Designing a nanobody against a DUF4258 domain-containing protein

The target is a DUF4258 domain-containing protein from Pseudomonadota: MNITHHGELRQQQRGIPSAIVDLVLTYGSRVYDNQGGVTKYLDRRSRKAIERDKGREFVKRYSNQMNVYVVQSAIDGRVITCGHRHTRINRH

The starting nanobody, numbered sequentially rather than by an antibody scheme: QVQLVESGGGLVQAEGSLRLSCLVSGDIFSYNDLGWYRQAPGKQREFVARIDSDGGAAYADSVRGRFTISKDNSKKTLYLQMGSLQPEDTAVYYCRLDSAKFYWGQGTQVTVSS

Predicted starting complex, target first:
């Protein structure tokens, strides 16, 4: 996984372990933009898949670190940016 | 390890049809987006179609209405049904699985003769 160097990593990216970025990239739900990027983020379905693969204790241990997004290039898969989010998963 | 194998390419007359298949080895098929890309001689590889994990499909404007992407999760196989083929569709077609890494197949040649 590569993080782009088009300038510097933003301050909002500080404190996001590479392991968490990898989880988001692997399990995250996707929203494609019209500029060649895809935003990935963990939702309820993602967390269930992580729990199935890595166990309940893993999810409990890292739960407060999982509220992040990652923007990946839809062209070559490079990480463009990542950051913390405060948007909760919308469910009816 | 994830591997993608395309098949179904060949020579076809204009206005003909062709169905491409991509068999995906590995257990990450269901979580990830899958797509078709193509590259004509002297051109950059371009997006053709994508299907997400929930079955939602997106298409390049140049193929909308003529191509249909689909998948069979039980067979771990991605498909591209190509209809109303034109010489401009001549290219090597690649399947791709979009995970943390992007996994590519080796490609299958489609040649549309006039």
């Amino acid at each position: 996984m590569n993080i782009t160097h088009h300038g510097e990593l933003r301050q909002q990216q500080r404190g996001i372990p590479s392991a968490i970025v990898d989880l988001v990239l692997t399990y995250g739900s996707r929203v494609y933009d019209n500029q060649g990027g895809v935003t990935k983020y963990l939702d309820r379905r993602s967390r269930k898949a992580i729990e199935r693969d890595k166990g309940r204790e893993f999810v409990k241990r890292y739960s407060n670190q999982m509220n992040v997004y990652v923007v990946q290039s839809a062209i070559d898969g490079r990480v463009i940016t990542c950051g913390h989010r405060h948007t909760r998963i919308n469910r009816h | 390890q994830v591997q993608l194998v395309e098949s179904g390419g060949g020579l076809v007359q204009a206005e003909g049809s062709l169905r491409l298949s991509c068999l995906v080895s590995g257990d990450i098929f269901s979580y990830n987006d899958l797509g078709w890309y193509r590259q004509a001689p002297g051109k950059q590889r371009e997006f053709v179609a994508r299907i997400d994990s929930d079955g939602g499909a997106a298409y390049a404007d140049s193929v909308r209405g003529r191509f249909t992407i689909s998948k069979d999760n039980s067979k771990k196989t991605l498909y591209l049904q190509m209809g109303s083929l034109q010489p401009e569709d001549t290219a090597v077609y690649y399947c791709r699985l979009d995970s943390a890494k992007f996994y590519w197949g080796q490609g299958t040649q489609v040649t549309v003769s006039s």

All structures and binding effects here are computational predictions, and none has been measured.

The first variant, N32Y+R50N+D54Y in CDR1 and CDR2, decreases predicted affinity. Originally, binder N32 hydrogen-bonds to target R30, binder R50 rests against target Y32, and binder D54 forms a salt bridge with target R45. The variant has no reliable pose. Losing the charge pair may hurt, but the three mutations cannot be separated.

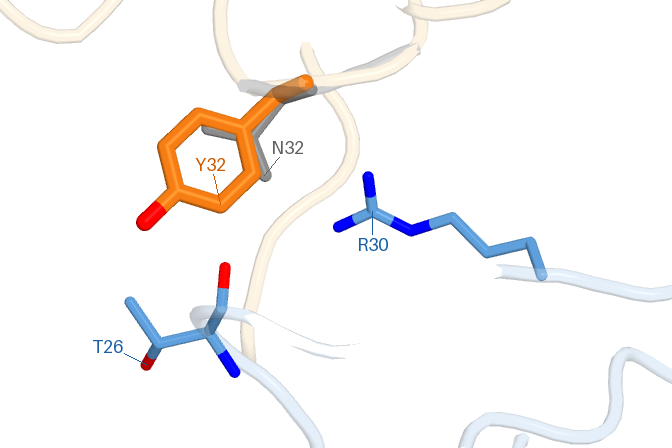
N32Y laid onto the earlier pose near target T26 and R30, with the old side chain gray, the new one orange and target residues blue. In every panel, a dashed line is a polar contact in that particular model; the discussion ignores those that don't recur across predictions.

F102M, in CDR3, lowers predicted affinity. The phenylalanine lies against target Q72 and the A74 to G77 loop. With methionine the model finds no convincing pose, so the starting design may rely on that broad, rigid ring.

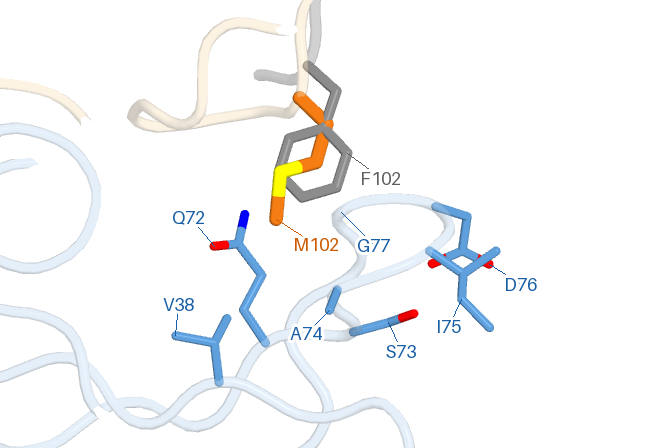
F102M beside target Q72 through G77.

With Y31V+D54N+F102L, predicted affinity is about unchanged. In CDR1, valine gives up the tyrosine's contacts with target R52 but keeps the backbone hydrogen bond to target R30. The salt bridge to target R45 becomes a hydrogen bond, and leucine covers only D76 and G77 of the target loop. A new salt bridge from binder D33 to target R30 may compensate. The starting design stays.

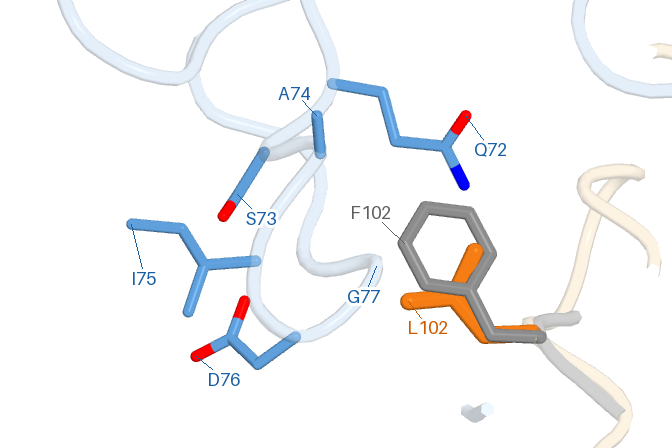
F102L beside target Q72 through G77.

D33G+S53L+A100L, one mutation in each CDR, decreases predicted affinity sharply. Before the change, binder D33 touches target R30 and hydrogen-bonds to target Y32, binder S53 grazes target R45, and binder A100 fits against target L25. No trustworthy pose remains. Glycine removes a polar side chain and either leucine could crowd the surface, but the cause is unresolved.

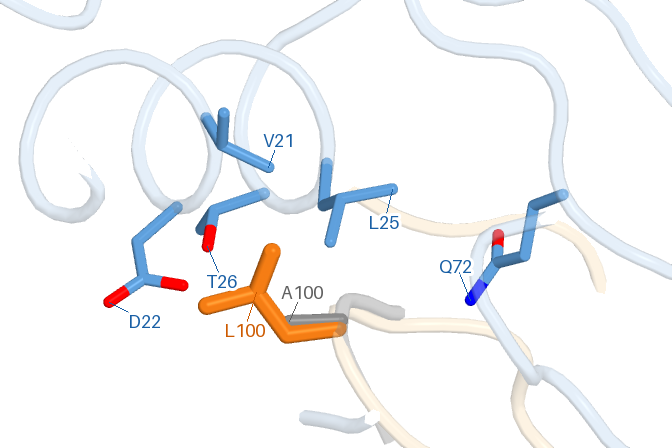
A100L laid onto the earlier pose near target L25, T26 and Q72.

Predicted affinity increases with N32D+D52N+F102M, which becomes the best design so far. Aspartate turns the hydrogen bond with target R30 into a salt bridge, and binder D98 gains salt bridges to target R30 and K40. Position 52, in CDR2, has no lasting contact in either form. Methionine touches target A74, D76 and G77, while framework W104 gains a hydrogen bond to the backbone of target I75. Since F102M alone was unfavorable, either its partners outweigh it or its effect depends on them.

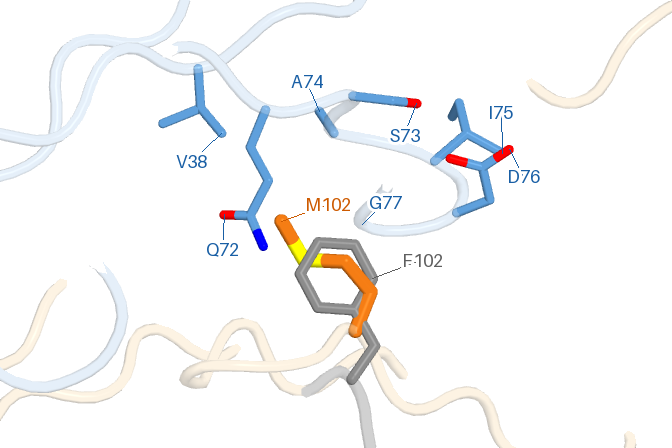
F102M beside target A74, D76 and G77.

Y31N+R50A raises predicted affinity again and is carried forward. Asparagine keeps the contact with target Y27 and the backbone bond to target R30, dropping those with target R45 and A49. Alanine still touches target Y32, as arginine did. The salt bridge to target R30 passes from binder D32 to D33. Removing a positive charge near a basic surface may help, though neither mutation is tested alone.

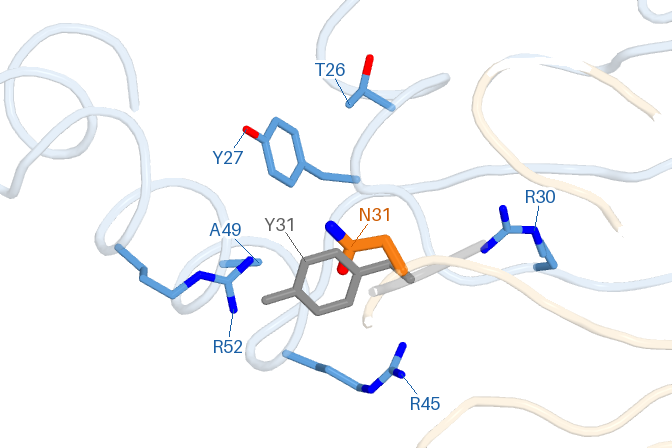
Y31N near target Y27, R30, R45 and A49.

F29S, in CDR1, increases predicted affinity and joins the best design so far. Neither side chain touches the target consistently. Binder D33 gains packing against target Y32, while binder D54 and M102 each lose a contact. These shifts do not clearly explain the gain, which may come from the loop's shape.

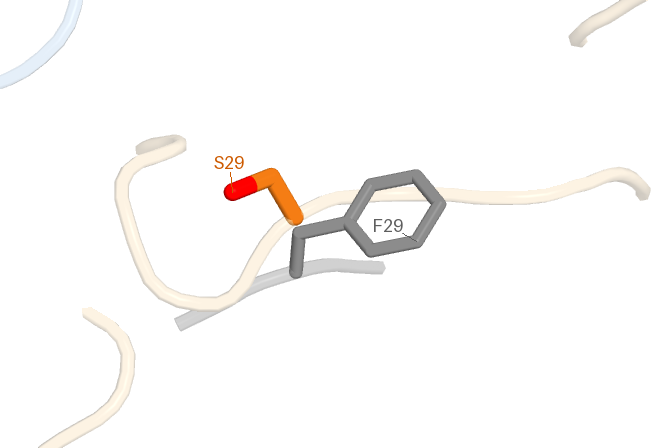
F29S, with no target residue close enough to draw.

Restoring two original aromatics with N31Y+M102F decreases predicted affinity. Tyrosine reaches target A49 and D53, and phenylalanine exchanges target D76 for A74, but binder D33 loses its salt bridge to target R30. The extra reach brings no net benefit, and both mutations are dropped.

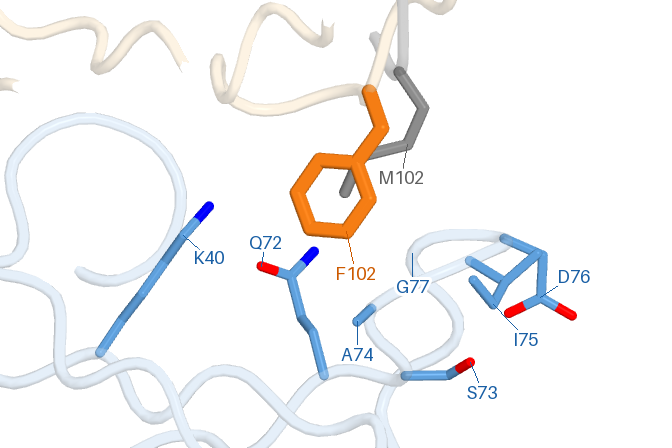
M102F beside target Q72, A74, D76 and G77.

R96L, at the base of CDR3, increases predicted affinity and is kept. Arginine touched target A74 and hydrogen-bonded to its backbone, whereas leucine makes no persistent contact. However, binder A100 now meets target L25 and the backbone of target Q72, and binder M102 reaches target A74. Shedding a long, charged side chain may let CDR3 settle better, even though binder D33 loses its salt bridge.

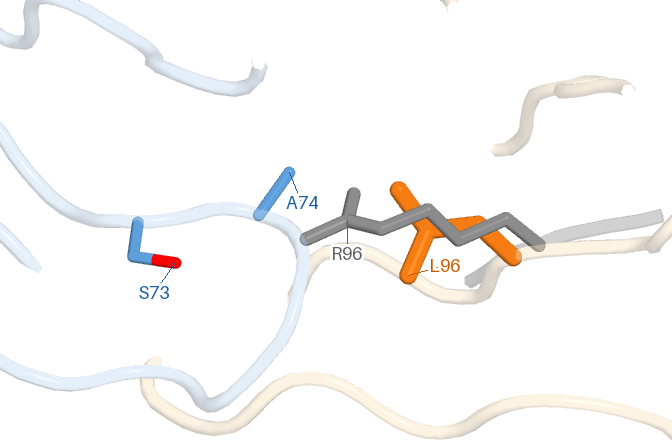
R96L near target S73 and A74.

Predicted affinity falls with N52R+M102L. Asparagine only brushed target R45, while arginine presses against it, bringing two positive charges together. Leucine keeps the contacts with target Q72 and A74 and adds G77, but binder W104 stops packing against target I75. Repulsion is a plausible cause, though it is not isolated. The R96L design remains the best so far.

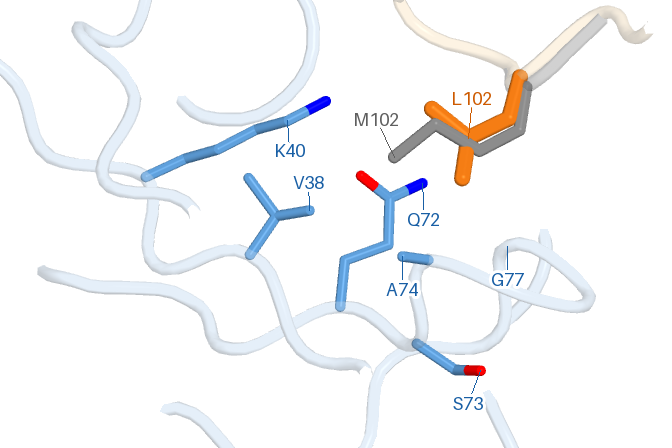
M102L beside target Q72, A74 and G77.

L96I leaves predicted affinity essentially level, so leucine stays. Neither isomer holds a contact with the target, and the surrounding changes are mixed: framework Y37 gains target Y32, while binder W104 loses its hydrogen bond to target I75. Either hydrophobic shape seems acceptable here.

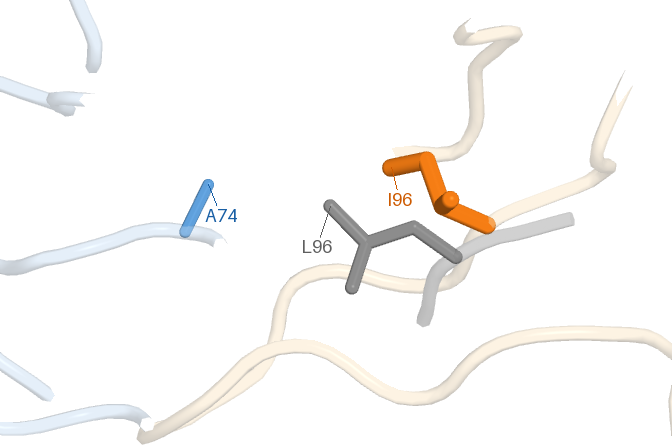
L96I near target A74.

D98G, in CDR3, causes a large decrease in predicted affinity. The aspartate forms salt bridges with target R30 and K40, hydrogen-bonds to target Y32, and nestles against both the arginine and the tyrosine. Glycine retains only the backbone bond to target R30. As a single mutation, this is strong evidence for the value of an acid between those two positive charges, although glycine may also loosen the loop.

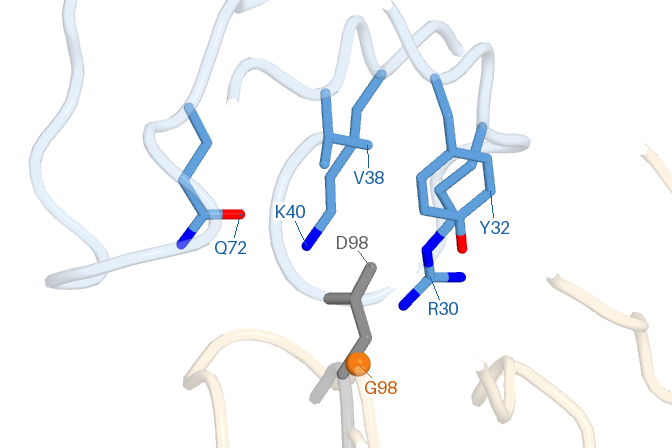
D98G among target R30, Y32 and K40.

With A50G, predicted affinity holds roughly steady, and alanine is retained. Binder positions 50 and 33 both stop packing against target Y32, while binder N31 gains a hydrogen bond to target R52. The methyl group's contact appears dispensable.

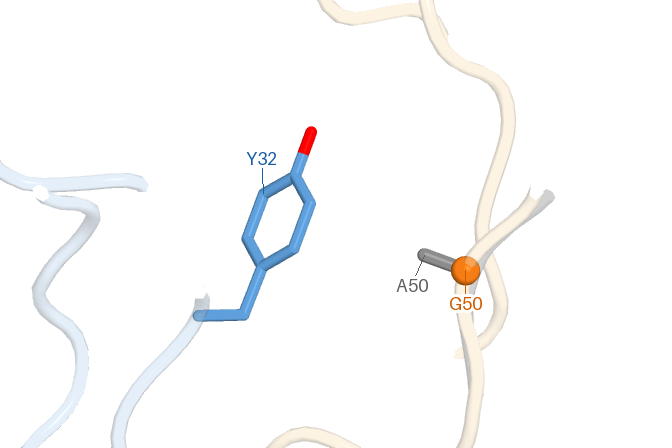
A50G beside target Y32.

N31I+M102F decreases predicted affinity. Isoleucine adds a contact with target T26, and phenylalanine spreads onto target V38, S73 and G77. Meanwhile, binder W104 loses its hydrogen bonds to the backbone of target A74 and I75, and the binder's framework R45 leaves target I75. The wider packing may come at the framework's expense, though either mutation could be responsible.

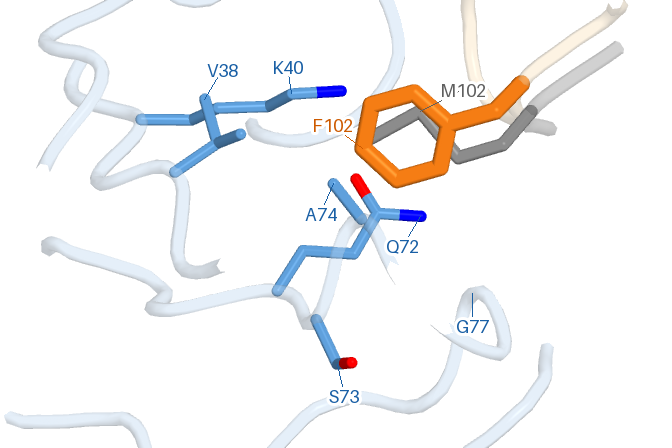
M102F beside target V38, Q72, S73, A74 and G77.

For N52V+S53M, in CDR2, predicted affinity drops steeply. Valine loses the faint contact with target R45, and methionine replaces serine's hydrogen bond to that arginine with packing. Farther away, binder A100 and W104 lose hydrogen bonds to target Q72 and I75. Hydrophobic side chains may suit this charged spot poorly and shift the whole pose.

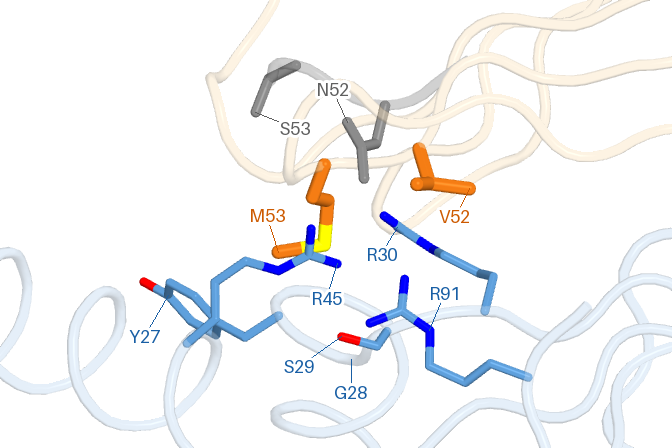
S53M and N52V near target Y27, R30 and R45.

S30E, in CDR1, makes no appreciable difference to predicted affinity and is not kept. Serine hydrogen-bonds to target R52, whereas glutamate only skims target R45 and R52. An acid near arginines looks attractive, but no salt bridge forms.

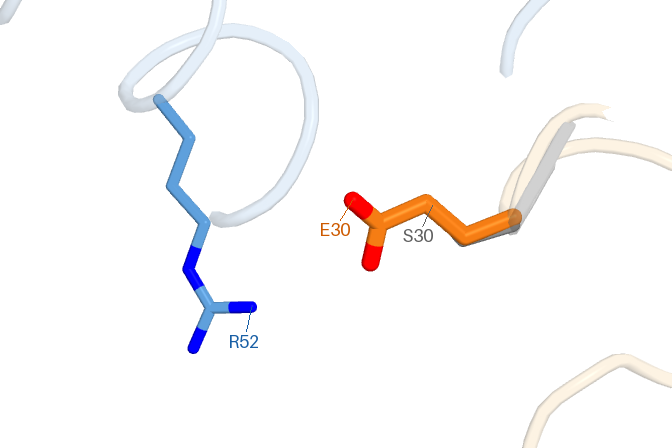
S30E near target R52.

The best design overall carries F29S+Y31N+N32D+R50A+D52N+R96L+F102M. Its modelled interface is confident, and its predicted affinity is far higher than at the start.

Its sequence is: QVQLVESGGGLVQAEGSLRLSCLVSGDISSNDDLGWYRQAPGKQREFVAAINSDGGAAYADSVRGRFTISKDNSKKTLYLQMGSLQPEDTAVYYCLLDSAKMYWGQGTQVTVSS

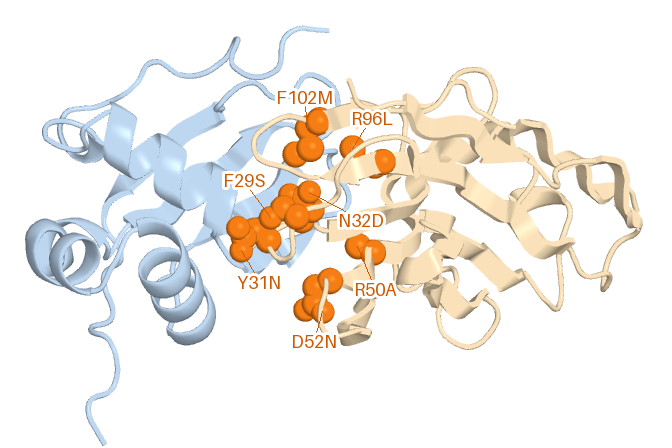
The final complex, with the target pale blue, the binder pale orange and side chains that differ from the start shown as orange spheres.

Above all, the predictions favor an aspartate at binder position 98, engaging target R30, K40 and Y32, with binder D33 alongside. Facing target R45, they favor small polar or acidic side chains, as in binder N52, S53 and D54. Binder A100 fits against target L25, and binder M102 covers target Q72 and A74 while framework Y37, R45 and W104 hold the target's A74 and I75. Methionine's merit at 102 appears to depend on the surrounding sequence.

Elsewhere in the binder, the predictions favor serine at 29, asparagine at 31, a small residue at 50 and leucine or isoleucine at 96, though the evidence for 31 comes only from combined mutations. They argue against removing the acid at 98, placing positive or hydrophobic groups at 52 and 53, and adding packing that costs W104 its hold on the target loop.